Reading side-chain changes in a nanobody against glutaredoxin

The target, a glutaredoxin from Myxococcales: MSASIVVYRTRFCPYCIRANFLLKGKGVPFEEIDVSGDLERRAWLREATGQHTVPQIFINDRSIGGYSELSALDRSGQLDRLLAEEPQR

The starting nanobody (VHH): EVQLVESGGGLVQPGRSLTLSCAASGFTVEEYPMGWYRQAPGKQRELVAAILFGLIRYADSVKGRFTISRDNAKNSIYLQMNSLRPEDTALYYCARSLAFLNLRYLSVWGQGTQVTVSS

Folding the sequences together gives this model.
């Protein structure tokens, strides 16, 4: 089983689109959750991540941040390594 | 019996270097957001550096001088502190946080190791 990936986004979000393209390019499954107009989920995201923006990306249930952080993992080769591992506790 | 144990603090002159170590037990540091925090007397705790997977973040005040690293085989994180200044004097904590970019919620932290930078 590959790494668990969840991306919280809104409908009209350029960095969310970039995150989507990056992850699709890896050929791995990921979930996107649209929080447009969802005040409760946005409040939860703010508490869980410490951030107000989208995208918010979780890998193996750990909040990494947004597109900047995802891109940094990719450039370093660490994203590919992480995606090849099974989720662990 | 999750534990974090810091070591490597001490008294040093300005401009010198120190390396702090944090050994973890009861969980795997590679899998969680880990960080170094510091607190000077009468001040609030502040983030110094954080690491999650291959992501690294530094406070502006230490960027270029301090380096965080992780040794997965030893289940430990480290803080290399170069060009130390008197304002770096503080009790330094190793901690596991809720999220990489969340500086407020720590789930586990150690007792700390004192770093004192003085002539």
């Amino acid at each position: 089983m590959s790494a668990s990936i969840v991306v919280y986004r809104t409908r009209f979000c350029p960095y969310c689109i970039r995150a989507n393209f990056l992850l699709k390019g890896k050929g791995v499954p990921f979930e996107e959750i649209d929080v447009s107009g969802d005040l409760e989920r946005r409040a939860w995201l703010r508490e869980a991540t410490g951030q107000h923006t989208v995208p918010q990306i979780f890998i193996n249930d750990r909040s990494i941040g947004g597109y900047s952080e995802l891109s940094a993992l990719d450039r370093s080769g660490q994203l590919d390594r992480l995606l090849a591992e099974e989720p662990q506790r | 019996e999750v534990q974090l144990v810091e070591s490597g603090g001490g008294l040093v002159q300005p401009g010198r270097s120190l390396t702090l170590s944090c050994a973890a037990s009861g969980f795997t540091v590679e899998e969680y957001p880990m960080g170094w925090y510091r607190q000077a007397p009468g001040k609030q705790r502040e983030l110094v550096a954080a690491i999650l997977f291959g992501l690294i973040r530094y406070a502006d005040s230490v960027k270029g001088r301090f380096t965080i690293s992780r040794d997965n085989a030893k289940n430990s994180i480290y803080l290399q502190m170069n060009s130390l200044r008197p304002e770096d004097t503080a009790l330094y904590y190793c901690a596991r946080s809720l999220a990489f970019l969340n500086l407020r919620y720590l789930s586990v932290w150690g007792q700390g190791t004192q770093v004192t930078v003085s002539s």

Residues are numbered sequentially along each chain, not by an antibody scheme. The site centers on a target strand running from Arg62 to Gly65. Flanking it are a helix end and loop, Glu47 to Gln51, and a helical patch bearing Glu69, Leu73, Gln78, Arg81 and Leu82. The binder's CDR1 loop meets target Arg62, CDR2 covers target Ile64 and the two leucines, and CDR3 lies along the strand and the helix end.

The structures here are modeled, and every effect on binding is a prediction drawn from them, not a measurement. Each mutant is compared with the reference, the best design so far, which at first is the starting nanobody.

What does Y32L + Y105F do? Predicted affinity decreases sharply. In the reference, binder Tyr32 rests against target Arg62 and hydrogen-bonds to it, while binder Tyr105 touches target Glu47. The mutant cannot be placed reliably on the target. Losing the ring and hydroxyl at 32 is a plausible cause, but position 105 loses a hydroxyl too.

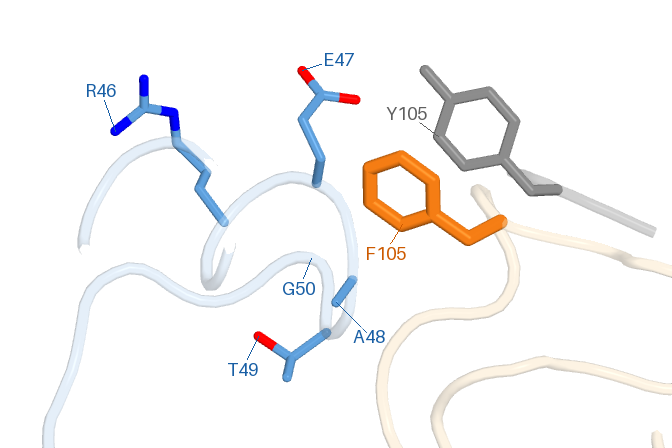
Y105F near target Arg46 to Gly50, with the old side chain gray, the new one orange and target residues blue. Here and below, any dashes link polar atoms that lie close in one sampled model; the description keeps to bonds found in a majority of the models.

How does L101F + S107A, in CDR3, fare? It ranks far higher and becomes the reference. Binder Phe101 keeps the leucine's contacts with target Gln51 and Gly65 and also reaches Glu69, though a backbone hydrogen bond to Gln51 goes. CDR2 shifts its contacts as well: binder Phe53 leaves target Arg62 and Ile64 for Gln78, which also hydrogen-bonds to the backbone of binder Gly54. Position 107 makes no lasting contact before or after, so the broad ring at 101 is the likelier contributor, although neither change is tested alone.

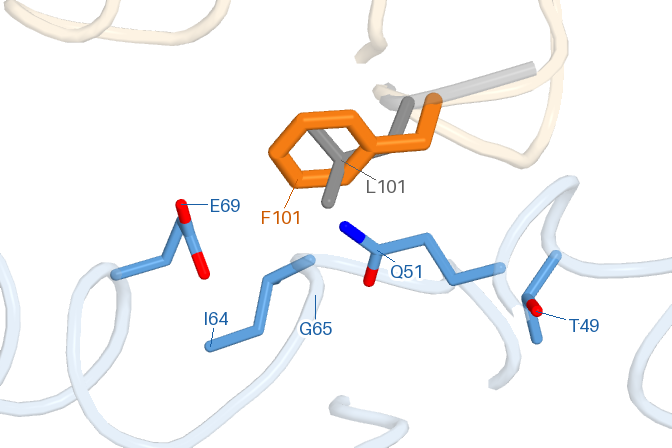
L101F beside target Gln51, Gly65 and Glu69.

What follows from E31V + F53N? This mutant is expected to be a much weaker binder, and its position on the target is uncertain. Binder Phe53 had covered target Leu73, Gln78 and Leu82, a largely greasy surface that probably suits a small polar amide poorly. Binder Glu31 had bonded to target Arg62 through its backbone, which valine could in principle still do.

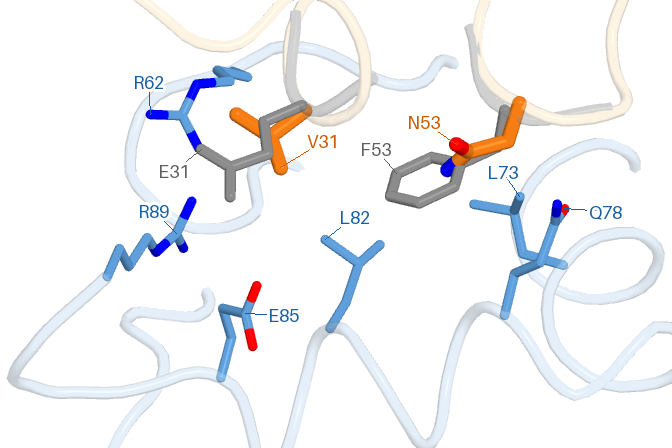
F53N and E31V laid onto the reference pose, near target Arg62, Leu73, Leu82 and Glu85.

Where does L55F + Y105V rank? Far lower. In CDR2, Phe55 adds target Ala72 to the leucine's contacts with Glu69 and Leu73, and binder Val105 touches target Ala48 as the reference tyrosine does. However, binder Gly54 loses its bond to target Gln78, and binder Phe100 comes off target Ile64. The larger ring may gain local contact at the price of unseating other residues.

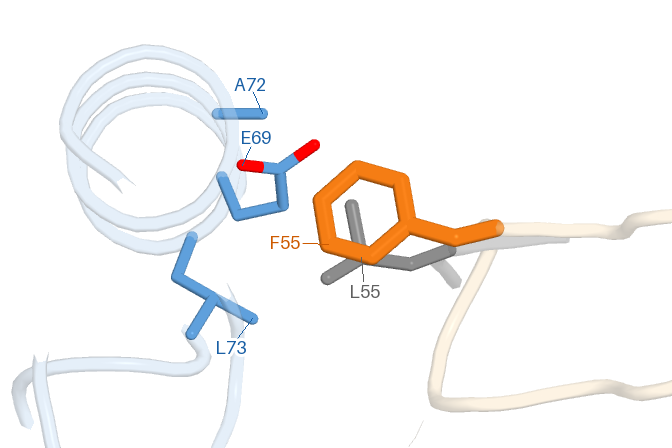
L55F with target Glu69, Ala72 and Leu73.

What about E31D + F53Y? Predicted affinity is essentially unchanged, and the reference stays. Binder Asp31 keeps both the backbone bond to target Arg62 and a negative charge near target Glu85. Binder Tyr53 still covers target Leu73 and Leu82, though no longer Gln78. Both changes seem to preserve the chemistry that matters.

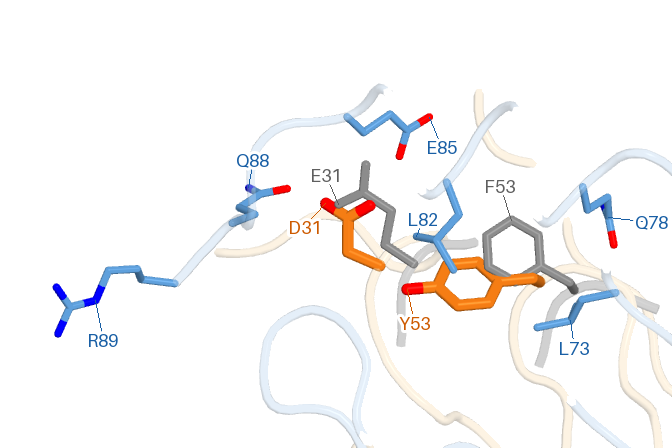
F53Y and E31D among target Leu73, Gln78, Leu82 and Glu85.

How does F53I + N102G compare? It is predicted to impair binding. Binder Ile53 touches the same target residues as phenylalanine. In CDR3, the hydrogen bond from Asn102 to the backbone of target Glu47 gives way to one between the backbones of binder Gly102 and target Thr49. Glycine may loosen the loop, or branched isoleucine may fit less well; the contacts do not decide it.

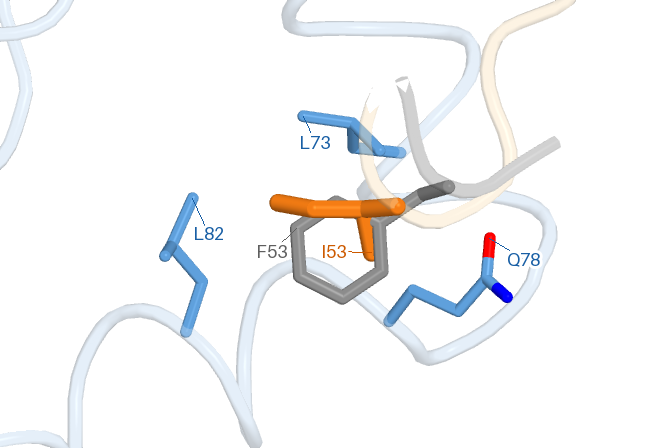
F53I next to target Leu73, Gln78 and Leu82.

What happens with Y32H + L55I? The mutant ranks far lower, with no dependable model of the complex. Binder Tyr32 had leaned on target Arg62, and binder Leu55 on target Glu69 and Leu73. Histidine offers a smaller ring and isoleucine branches closer to the backbone, so either could spoil a close fit.

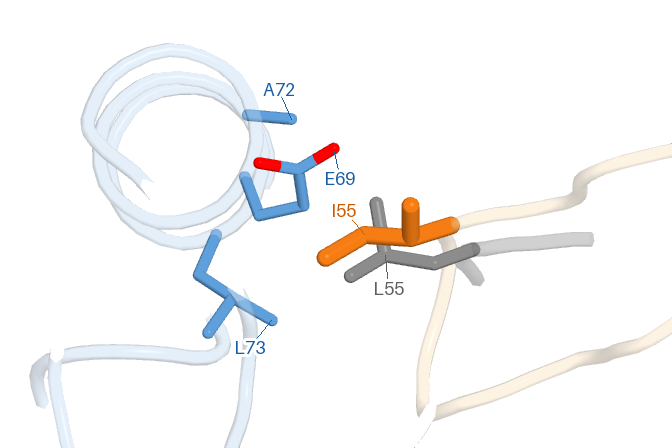
L55I alongside target Glu69, Ala72 and Leu73.

What is the effect of F101H alone? It ranks about level with the reference, which keeps Phe101. Binder His101 lies against target Gln51 and Glu69 and hydrogen-bonds to both, but gives up Gly65. This partly polar spot seems to accept either flat ring, with the new bonds perhaps offsetting the cost of taking histidine out of water.

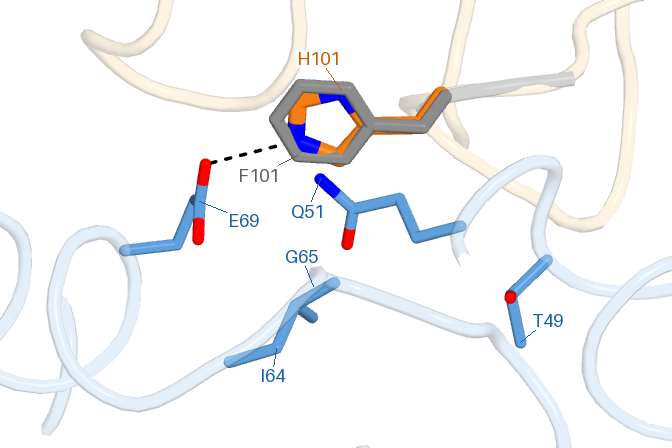
F101H with target Gln51, Gly65 and Glu69.

And L98I + Y105E, both in CDR3? Predicted affinity decreases. Binder Ile98 retains the backbone pairing with target Ser63. Binder Glu105 loses the tyrosine's contact with target Ala48 and brings a negative charge close to target Glu47. Lost packing and repulsion are both plausible, and a cost at 98 cannot be excluded.

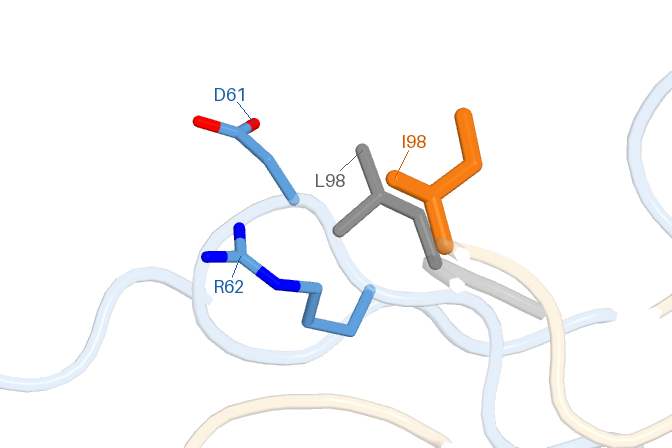
L98I near target Asp61 and Arg62.

How does Y105P do by itself? It is expected to be a weaker binder. Proline makes no persistent contact where the tyrosine met target Ala48, and binder Phe53 slips off target Gln78. New contacts from binder Ala99 and Asn102 to target Thr49 and Gly50 apparently do not compensate.

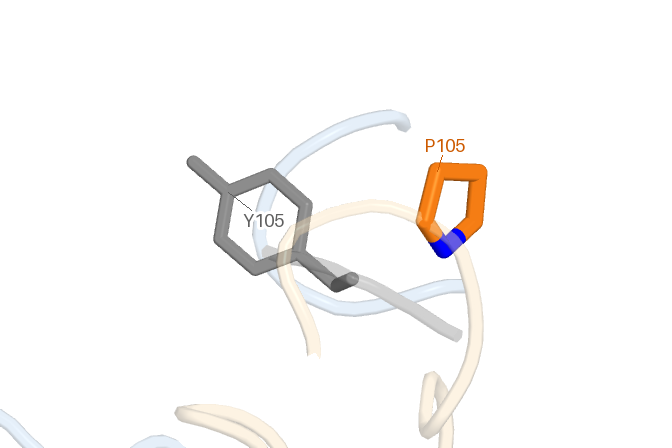
Y105P with the old binder laid onto the new pose and no target residue near enough to draw.

What if the change is Y105G? This mutant also ranks lower, and the contact with target Ala48 again disappears. Rigid proline and flexible glycine give a similar result, which suggests that the missing tyrosine side chain matters more than backbone freedom.

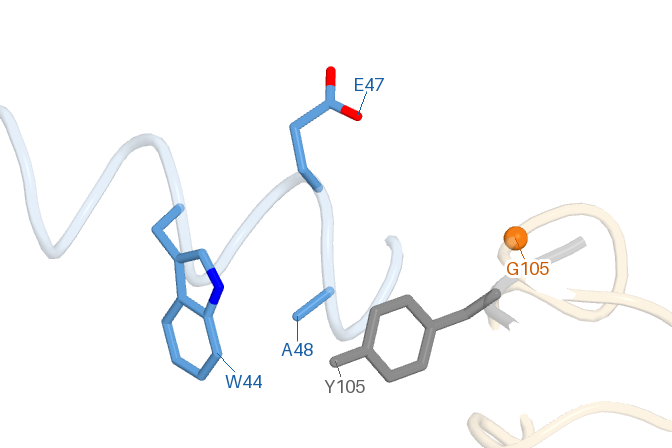
Y105G beside target Trp44, Glu47 and Ala48.

What comes of A99S + F100M? The pair is predicted to impair binding greatly. Binder Ala99 only grazes the target, whereas Ser99 hydrogen-bonds to the backbone of target Ala48 and Thr49. Binder Met100 keeps the phenylalanine's backbone bond to target Ser63 and its contact with Ile64. These contacts do not explain the loss, and they show that added hydrogen bonds need not mean a better design.

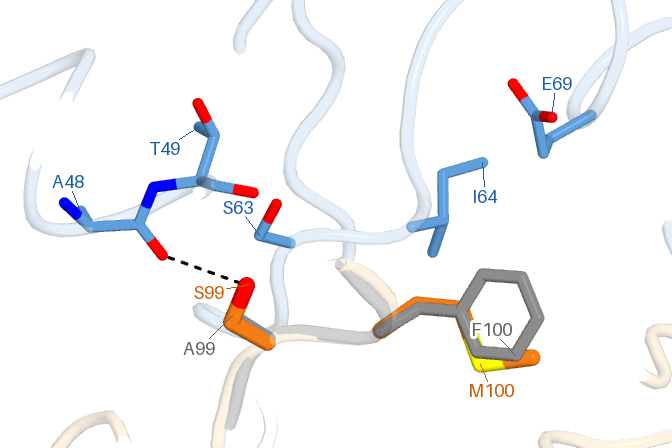
F100M and A99S near target Ala48, Thr49, Ser63 and Ile64.

How does the single change F53M turn out? Predicted affinity increases, and this mutant is the new reference. Binder Met53 holds on to target Leu73, Gln78 and Leu82 and extends to Arg81. A flexible, unbranched hydrophobic chain may follow this helical surface more closely than a ring or a branched chain can.

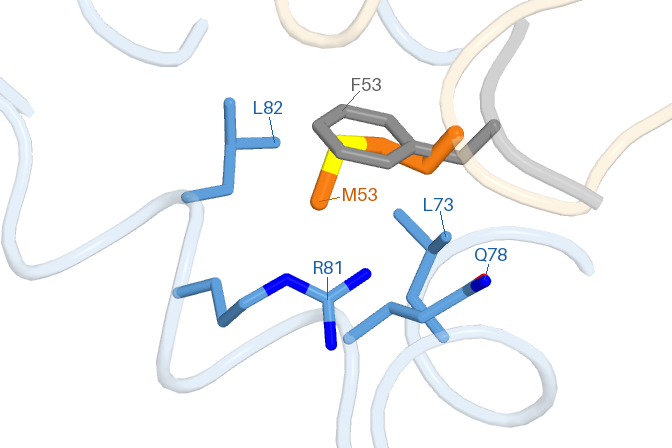
F53M among target Leu73, Gln78, Arg81 and Leu82.

What does L52Q + L98E bring? It ranks far lower, and no trustworthy binding arrangement emerges. Binder Leu52 had made a hydrophobic contact with target Ile64, for which polar glutamine is probably a poor substitute. Binder Leu98 had paired its backbone with target Ser63, and a glutamate there might be repelled by nearby target Asp61.

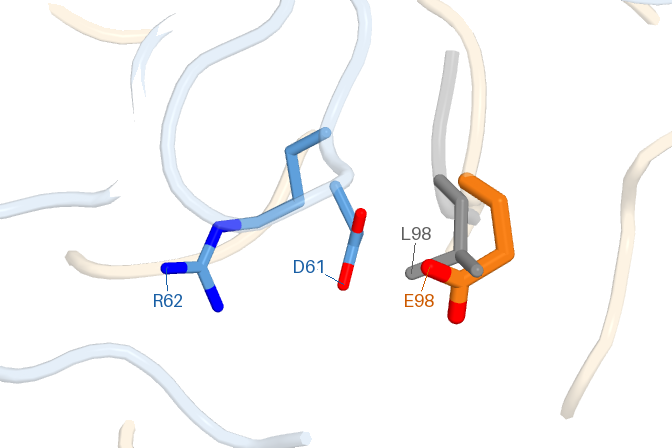
L98E laid onto the reference pose, by target Asp61 and Arg62.

Where does F100D stand? Predicted affinity decreases steeply, and the model finds no convincing place for the binder. In the reference, binder Phe100 covers target Ile64 while its backbone bonds to Ser63. Aspartate has the same backbone, so the likely trouble is replacing a large nonpolar ring with a charge next to a hydrophobic residue.

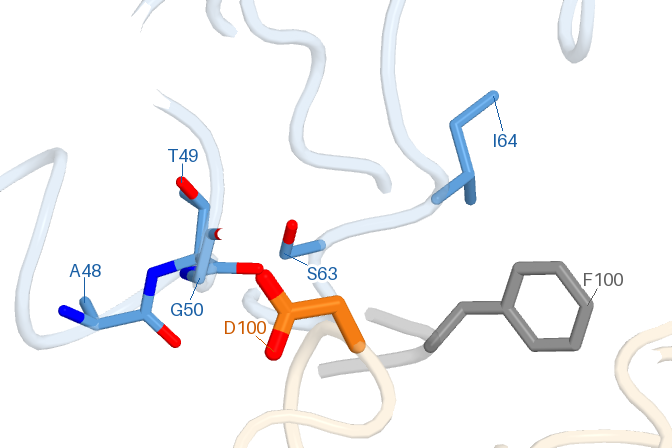
F100D laid onto the reference pose, near target Thr49, Ser63 and Ile64.

What does F27S + E31S do in CDR1? It is predicted to improve binding and becomes the reference. Binder Ser31 keeps the backbone bond to target Arg62 and adds side-chain hydrogen bonds to Arg62 and Glu85, where glutamate had set one acid beside another. That exchange probably outweighs binder Met53 losing touch with target Leu73. Position 27 has no stable target contact in either form, though its share is not separated.

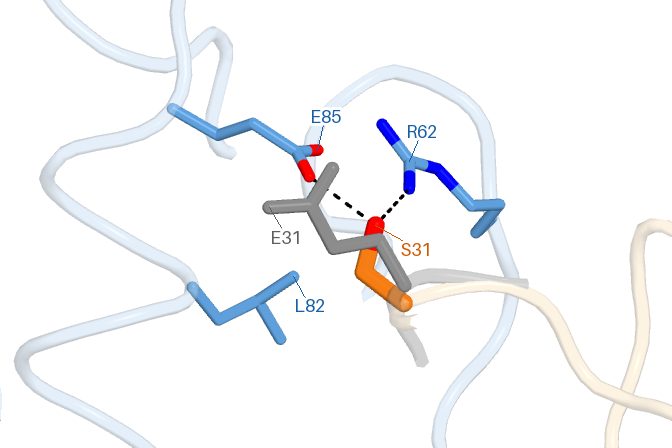
E31S with target Arg62, Leu82 and Glu85.

The best design overall carries F27S + E31S + F53M + L101F + S107A. It ranks far higher than the start, and its interface is modeled with confidence.

Its sequence: EVQLVESGGGLVQPGRSLTLSCAASGSTVESYPMGWYRQAPGKQRELVAAILMGLIRYADSVKGRFTISRDNAKNSIYLQMNSLRPEDTALYYCARSLAFFNLRYLAVWGQGTQVTVSS

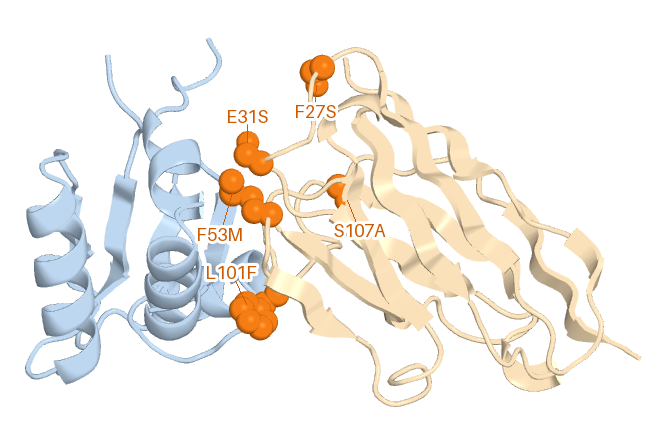
The final complex, with the target pale blue, the binder pale orange and side chains that differ from the start as orange spheres.

For this target, the predictions favor a hydrophobic center held along the strand. Binder positions 98 and 100 pair their backbones with target Ser63, while binder Phe100 and Leu52 cover target Ile64. On the helical patch they favor methionine at binder position 53, with aromatic rings tolerated, and keeping leucine at 55.

Around that center, they favor a small, uncharged hydrogen-bonding residue at binder position 31, tyrosine at 32 against target Arg62, and phenylalanine or histidine at 101 between target Gln51 and Glu69. Binder Asn102 and Tyr105 are best kept by target Glu47 and Ala48. The preferences at 53, 100 and 105, and the tolerance at 101, rest on single changes; the others come from pairs and are less certain. The predictions argue against polar or charged side chains on the hydrophobic center, acids beside target Glu47, Asp61 or Glu85, and stripping away the side chain at 105.